# Interface variants of an antibody Fv against a Campylobacter peptidase domain

The starting design was an antibody Fv set against several helices and neighbouring loops of a peptidase M15C domain-containing protein from Campylobacter. All complexes were modelled, and all binding outcomes were predicted from them rather than measured.

Target sequence: MTLGQNQEKFTQDLVQILNYLIDNGYTIRLGEVERTQAQQYLYIKEGKSKTYNSMHLKRCAADLHIFKGGEWLQSKTQLQSIGDYWESLDKNNKWGGNFKNFIDTPHFERQC

Starting design: VH: QITLKESGPTLVKPTQTLTLTCTVSGFSLTSNYVHWIRQPPGKALEWLGVIFSNGKARYNAAFMSRLTITKDNSKNQVVLTMNNMDPVDTATYYCARQRINRMYIDYWGQGTLVTVSS VL: DIQMTQSPSSLSASVGDRVTITCKASQDIFNFLAWYQQKPGKAPKLLIYDATKLQTGVPDRFSGSGYGTDFTFTISSLQPEDIATYFCQQYFHRPFTFGQGTKLEIK

This is the structural model for those sequences.
Amino acid sequence: MTLGQNQEKFTQDLVQILNYLIDNGYTIRLGEVERTQAQQYLYIKEGKSKTYNSMHLKRCAADLHIFKGGEWLQSKTQLQSIGDYWESLDKNNKWGGNFKNFIDTPHFERQC
Amino acid sequence: QITLKESGPTLVKPTQTLTLTCTVSGFSLTSNYVHWIRQPPGKALEWLGVIFSNGKARYNAAFMSRLTITKDNSKNQVVLTMNNMDPVDTATYYCARQRINRMYIDYWGQGTLVTVSS
Amino acid sequence: DIQMTQSPSSLSASVGDRVTITCKASQDIFNFLAWYQQKPGKAPKLLIYDATKLQTGVPDRFSGSGYGTDFTFTISSLQPEDIATYFCQQYFHRPFTFGQGTKLEIK
Repeated sequence: MTLGQNQEKFTQDLVQILNYLIDNGYTIRLGEVERTQAQQYLYIKEGKSKTYNSMHLKRCAADLHIFKGGEWLQSKTQLQSIGDYWESLDKNNKWGGNFKNFIDTPHFERQC
Repeated sequence: QITLKESGPTLVKPTQTLTLTCTVSGFSLTSNYVHWIRQPPGKALEWLGVIFSNGKARYNAAFMSRLTITKDNSKNQVVLTMNNMDPVDTATYYCARQRINRMYIDYWGQGTLVTVSS
Repeated sequence: DIQMTQSPSSLSASVGDRVTITCKASQDIFNFLAWYQQKPGKAPKLLIYDATKLQTGVPDRFSGSGYGTDFTFTISSLQPEDIATYFCQQYFHRPFTFGQGTKLEIK
């Protein structure tokens, strides 16, 4: 698949997870979607990222801030079923809560 | 009509490996999750694990070292394998369905009693 | 693990009585709670999901209430066919955990 086809598939899956969250009584605030190379370099320098190859650079990632009953849900345990749903949509979908070296629970991506 | 049916041995000796098959009908394993749950006699139900629509599985940490869940989408089968059985593993074993777009289990099999004794 | 404390463990009531069963979660599970009915030798049957929502095909004498940690299951007018064991189950965190069950009998 081309980069553009991957970006379009990511967007389709993003629509799916947003609908899933709303249907299950969550509310969402969108965080970062596209990240510039300059921002990525700064994130690495500040310890907020460990890769020069973030899917945010390719428009194949989005941060979702997820709430239930007014509570901001940030832990891996609280969000695991949502991460499972995301990864179930496509073999290339990865949830940041399952990252081994740097847990990033707001992060949803398509590896491409 | 949605059904799940557990099948396999009803008697297993200590240290042996248990293999149970859940045969499903009325839904696709590519758009649903299947859970395994057991109930020891006189005790609460215990969640063992789940296999997702994409074939990845997650397990209860208490059983993770001896538990494997696999599936064959074309045969409508989900297989539980549990190594090194012990008399405390005597229980009724259930498989159960979760739709991918819901968070709850909606359909269960009737269960199969597995007795672990010498 | 989230502990589910269900009460009572057994209950005897007459046809037409209002029956109430409670579950308490050891931590906030919001509305991620289900109630099941299980008759001897039969598969568990989902009655209530998301704490309050009636599953399709379930009679409206069954209801659920609660949010957070304290939950209640009610049968508004007990029928003879309601003899069963009833369980609550949380599905907020893995592992999913269950109440011990309430065995309901008719006098």

Binder residues are marked HC (heavy chain) or LC (light chain), and unmarked residues belong to the target. Numbering is sequential along each chain and follows no antibody scheme.

CDR-H1 and CDR-H2 met the helix bearing D84, E87 and S88, where HC K56 formed a salt bridge with E87. LC R94 formed another with D84. HC M103 rested against N24 and Y26, CDR-L1 covered the loop residues Y26, K68, E71 and L73, and CDR-L3 lay along T77, Q78 and Q80.

## The D84–S88 helix and its surroundings

The first mutant was HC F52L + HC I100R. HC F52, in CDR-H2, had rested against D84, while HC I100, in CDR-H3, had only grazed Y20 and Y85. As far as predicted binding went, the pair was beneficial, and it was carried forward as the best design so far. The leucine stayed against D84, and the arginine lay on Y85 and hydrogen-bonded to the S88 backbone. LC F92 also reached L73, while HC Y33 and HC N54 lost hydrogen bonds to the helix. The two swaps may have seated the Fv more favorably, but neither could be credited alone.

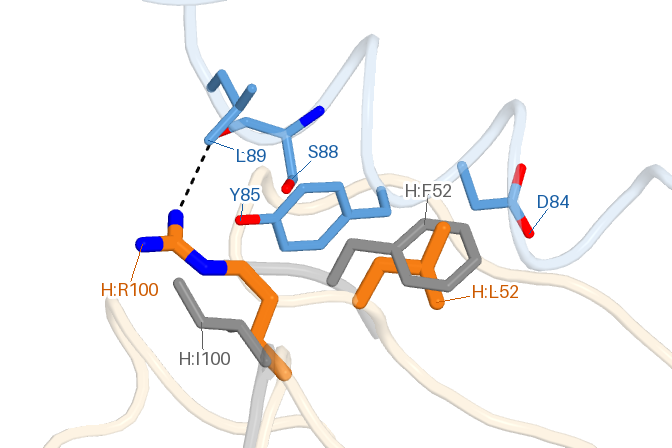
HC F52L + HC I100R beside target D84, Y85, S88 and L89, with old side chains in gray, new ones in orange and target residues in blue. Only one of the repeated predictions is pictured each time, with dashes for its possible hydrogen bonds; the description keeps to bonds found in a majority of the models.

HC R58N + HC R100W replaced two arginines: one in CDR-H2, by then salt-bridged to D84, and the one contacting Y85 and S88. There was reason to expect that the pair made binding far weaker. The mutant could not be placed reliably on the target, so its contacts were unknown. Losing the charge pair and adding a bulky indole were both plausible causes.

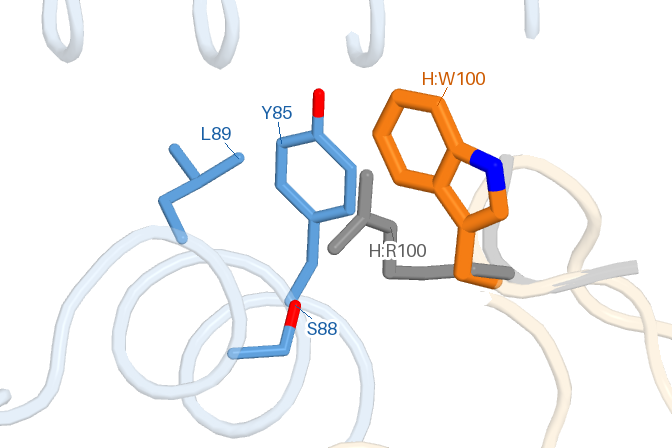
HC R100W beside target Y85, S88 and L89.

HC R100T changed only the arginine that lay on Y85 and bonded to the S88 backbone. When it came to this swap, predicted binding stayed about where it was, and the arginine was kept. Threonine merely brushed Y20 and Y85, suggesting that neither length nor positive charge was essential here.

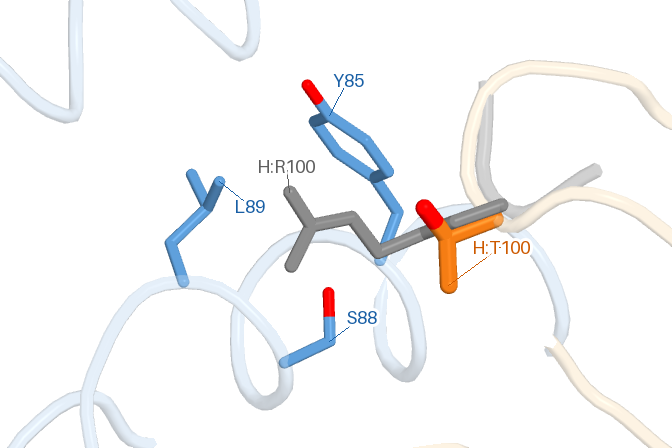
HC R100T with target Y85, S88 and L89.

LC R94S replaced the CDR-L3 arginine that paired with D84. In the model, it appeared to leave the Fv worse at binding the target. Serine made only marginal contact with T77, and a new hydrogen bond from LC H93 to T77 did not compensate. The aspartate probably favored a long, cationic partner.

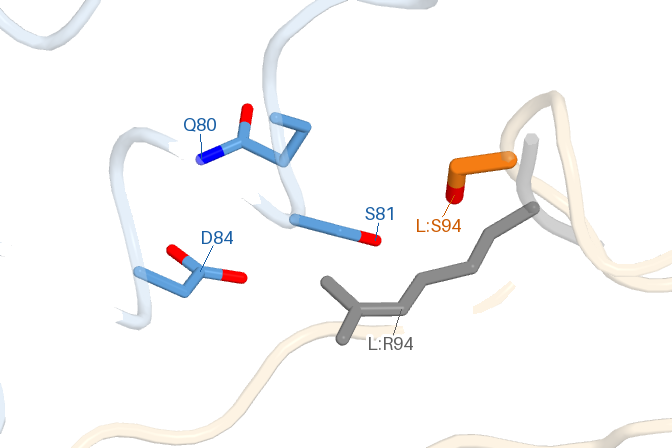
LC R94S near target Q80, S81 and D84.

In HC S53G + HC N101H, the CDR-H2 serine had scarcely reached S88, and the CDR-H3 asparagine had hydrogen-bonded to N24 through its own backbone. The mutant's predicted affinity was far lower than that of the best design so far. Glycine held no consistent contact, while histidine lay against N19 and hydrogen-bonded to D23, suggesting a shifted pose. Glycine may have loosened CDR-H2, although this mutant could not separate the two swaps.

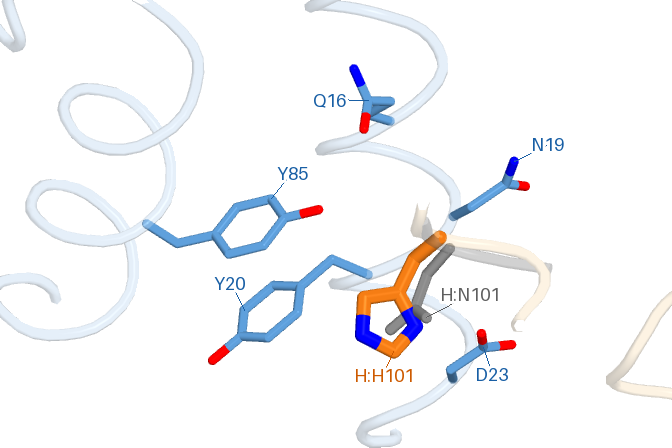
HC N101H near target Q16, N19, Y20, D23 and Y85, with the earlier binder superposed on the mutant's pose.

## CDR-L3 and CDR-H3

LC H93E replaced a CDR-L3 histidine that rested on T77. For computed binding, the swap was beneficial, and it joined HC F52L + HC I100R in the best design so far. Glutamate touched both T77 and Q78. Its flexible, polar side chain may have fitted these polar neighbours better than a ring did; no salt bridge appeared to explain the gain.

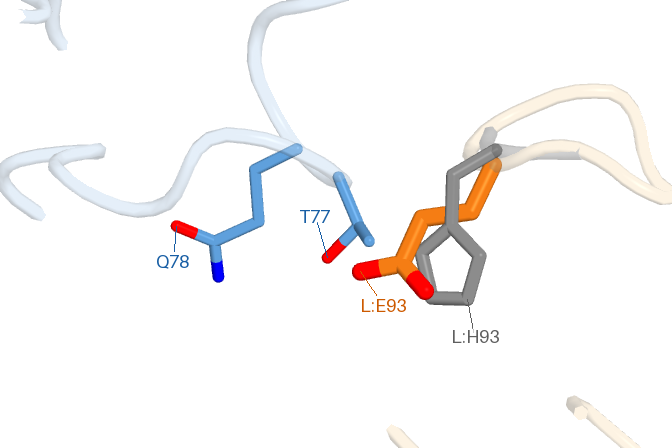
LC H93E beside target T77 and Q78.

HC R100K exchanged the arginine at Y85 and S88 for another cation. The swap was expected to make binding neither stronger nor weaker, and it was not retained. Lysine hydrogen-bonded to both the backbone and side chain of S88 but no longer lay on Y85, and HC N54 lost its contact with S88. As with threonine, the particular contacts at this position seemed to matter little.

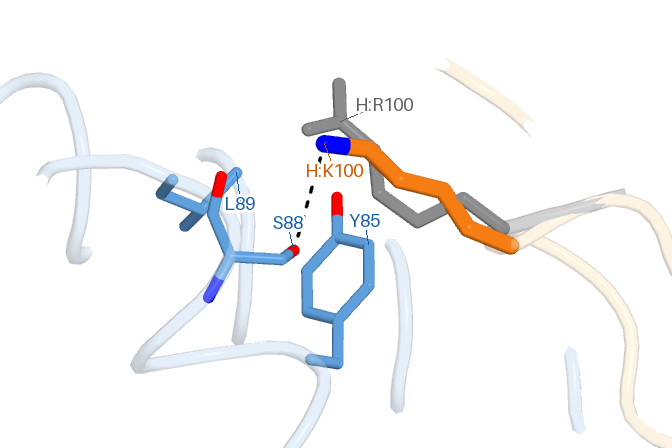
HC R100K near target Y85, S88 and L89.

HC R100F + LC F92H altered the same arginine, along with the CDR-L3 phenylalanine that touched L73 and Q78. With this pair, predicted binding got worse. HC F100 settled against Y85 and L89 without the bond to S88, and LC H92 kept only Q78. The HC N101 bond to N24 and the contact between HC M103 and Y20 also disappeared. Either reduced hydrophobic cover of L73 or a disturbed CDR-H3 could have been responsible.

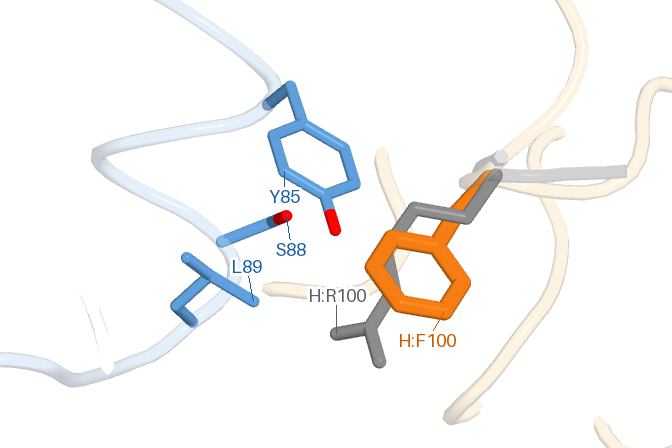
HC R100F beside target Y85, S88 and L89.

## CDR-H2 opposite D84

HC R58Q put a neutral amide in place of the arginine salt-bridged to D84. In the model, the Fv appeared to bind less well. Glutamine only skimmed Q80, D84 and N98. CDR-L3 gained hydrogen bonds to T77 and HC R100 closed against S88, but contacts from HC N101 to N24, HC M103 to Y20 and LC F30 to L73 were lost. The missing charge pair was the simplest explanation.

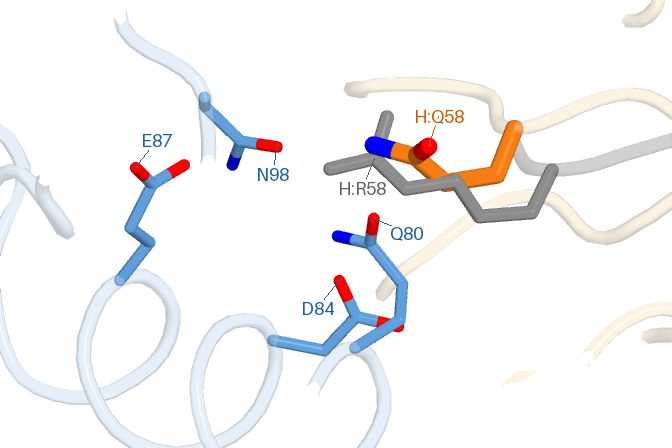
HC R58Q among target Q80, D84, E87 and N98.

HC R58Y replaced the same partner of D84 with an aromatic residue. Its computed affinity was lower than that of the best design so far. Tyrosine lay against Q80 and D84 and hydrogen-bonded to both, while LC F92 lost L73. Neutral hydrogen bonds apparently could not stand in for a positive charge beside the carboxylate.

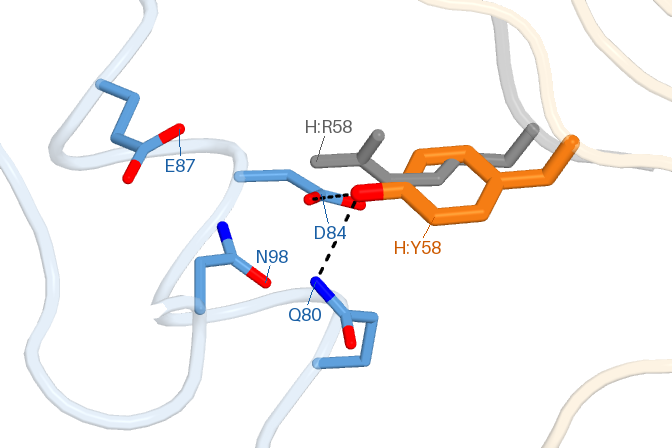
HC R58Y among target Q80, D84, E87 and N98.

HC Y33F + HC R58Y repeated that swap opposite D84 and removed the hydroxyl from a CDR-H1 tyrosine that lightly touched D84, Y85 and S88. As far as predicted binding went, the combination was detrimental. HC F33 and HC R100 rested on S88, and HC Y58 hydrogen-bonded to D84, but CDR-H3 lost its bond to N24 and its contact with Y20. The absent salt bridge probably still counted, since HC R58Y had also fared worse alone.

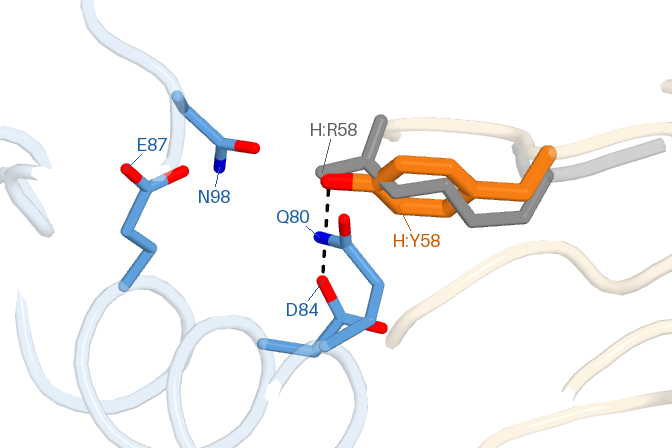
HC R58Y, from the mutant also carrying HC Y33F, near target Q80, D84, E87 and N98.

## The N24–Y26 and T77–Q78 patches

HC N101H, now alone, changed the residue whose backbone bonded to N24. There was reason to expect neither stronger nor weaker binding, and the asparagine stayed. Histidine preserved the bond, as suits a main-chain interaction. The earlier large loss therefore probably arose from HC S53G or from the combination.

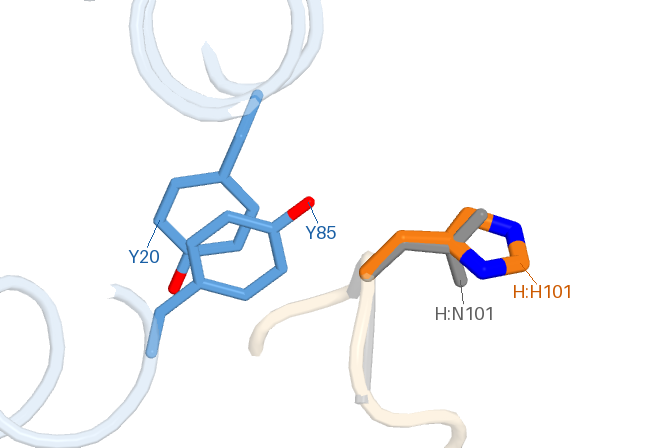
HC N101H near target Y20 and Y85.

HC I105L + LC E93F changed a CDR-H3 isoleucine with no lasting target contact and the glutamate beside T77 and Q78. When it came to this pair, modelled binding got far worse. Leucine likewise made no stable contact, and phenylalanine touched only T77. A hydrophobic ring may have suited that polar patch poorly, or the leucine may have altered the support of CDR-H3. The contacts alone did not explain so large a drop.

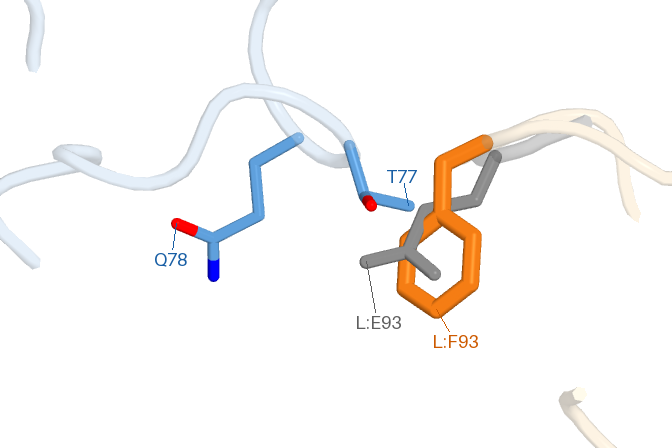
LC E93F beside target T77 and Q78.

LC F32L shortened the CDR-L1 residue that lay against Y26 and K68. In the model, it left the Fv no better or worse at binding, and the phenylalanine was retained. Leucine kept K68 but lost Y26, implying that this aromatic contact was dispensable.

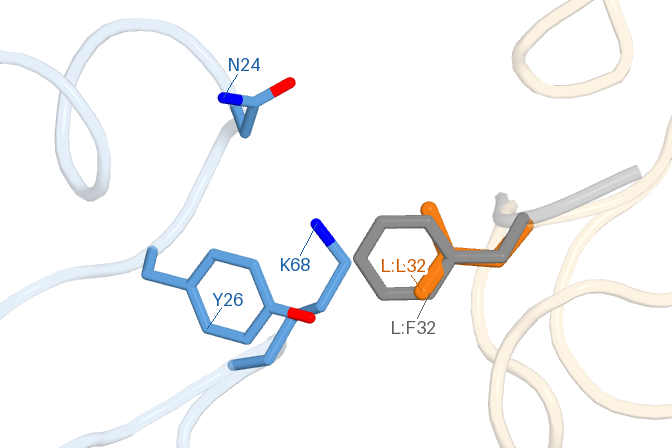
LC F32L near target N24, Y26 and K68.

## Heavy-chain loops near S88, together with CDR-L3

HC S53Y + LC E93D enlarged the serine that grazed S88 and shortened the glutamate at T77 and Q78. Predicted affinity was far lower than for the best design so far. Yet tyrosine lay on E87 and S88 and bonded to the E87 backbone, while aspartate kept both neighbours and bonded to T77 and the Q78 backbone. HC R58 gained Q80, and HC N54 lost S88. These contacts did not account for the result; strain or the cost of stripping water from polar groups might have outweighed them.

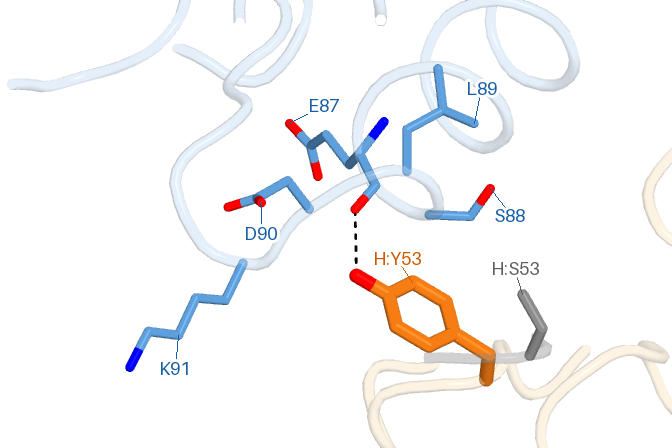
HC S53Y beside target E87, S88, L89, D90 and K91.

HC Y33R + LC R94H replaced the tyrosine that brushed D84, Y85 and S88 and the light-chain arginine paired with D84. For predicted binding, the pair was detrimental. HC R33 hardly reached S81, D84 and Y85, and LC H94 held no consistent contact. Contacts from HC N54 to S88, HC N101 to N24 and HC M103 to Y20 were also lost. An arginine placed nearby apparently did not replace the original salt bridge.

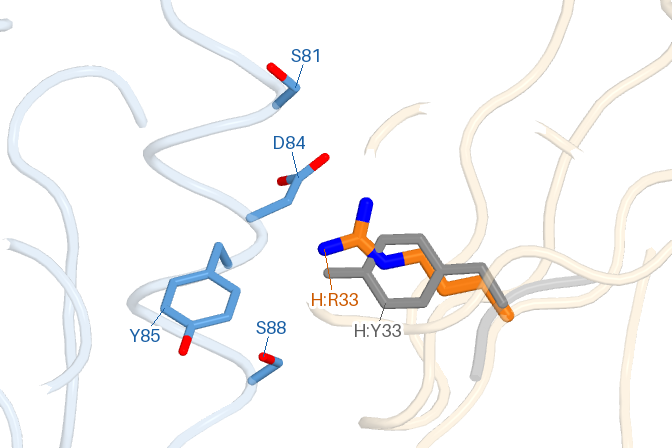
HC Y33R near target S81, D84, Y85 and S88.

## The interface as a whole

The best design overall carried HC F52L + HC I100R + LC H93E. It was predicted to bind far better than the starting design, and its interface was modelled with confidence.

Final design: VH: QITLKESGPTLVKPTQTLTLTCTVSGFSLTSNYVHWIRQPPGKALEWLGVILSNGKARYNAAFMSRLTITKDNSKNQVVLTMNNMDPVDTATYYCARQRRNRMYIDYWGQGTLVTVSS VL: DIQMTQSPSSLSASVGDRVTITCKASQDIFNFLAWYQQKPGKAPKLLIYDATKLQTGVPDRFSGSGYGTDFTFTISSLQPEDIATYFCQQYFERPFTFGQGTKLEIK

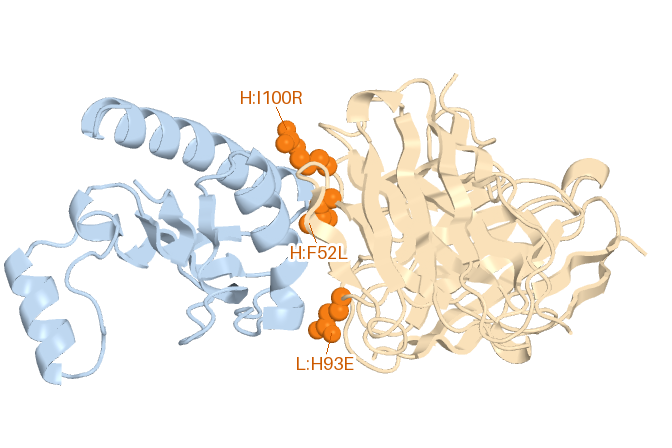
The final complex, with the target in pale blue, the binder in pale orange and side chains that differ from the start as orange spheres.

The predictions most clearly favored arginine at both HC 58 and LC 94, opposite D84, since every mutant lacking either fared worse. They also favored glutamate over histidine at LC 93, beside T77 and Q78, and leucine at HC 52 together with arginine at HC 100, where threonine or lysine served about equally. Histidine at HC 101 and leucine at LC 32 were tolerated. HC K56 at E87, HC M103 at Y20, N24 and Y26, and LC F30 and LC F92 at L73 also carried the modelled interface, although none was varied alone.

The predictions argued against neutral replacements for the arginines at D84, even ones that hydrogen-bonded well. They also suggested caution with glycine or tyrosine at HC 53, aromatics at HC 100, leucine at HC 105, histidine at LC 92, and phenylalanine or aspartate at LC 93, all seen only in paired swaps. Overall, they favored well-placed positive charge at the acidic helix over simply adding contacts.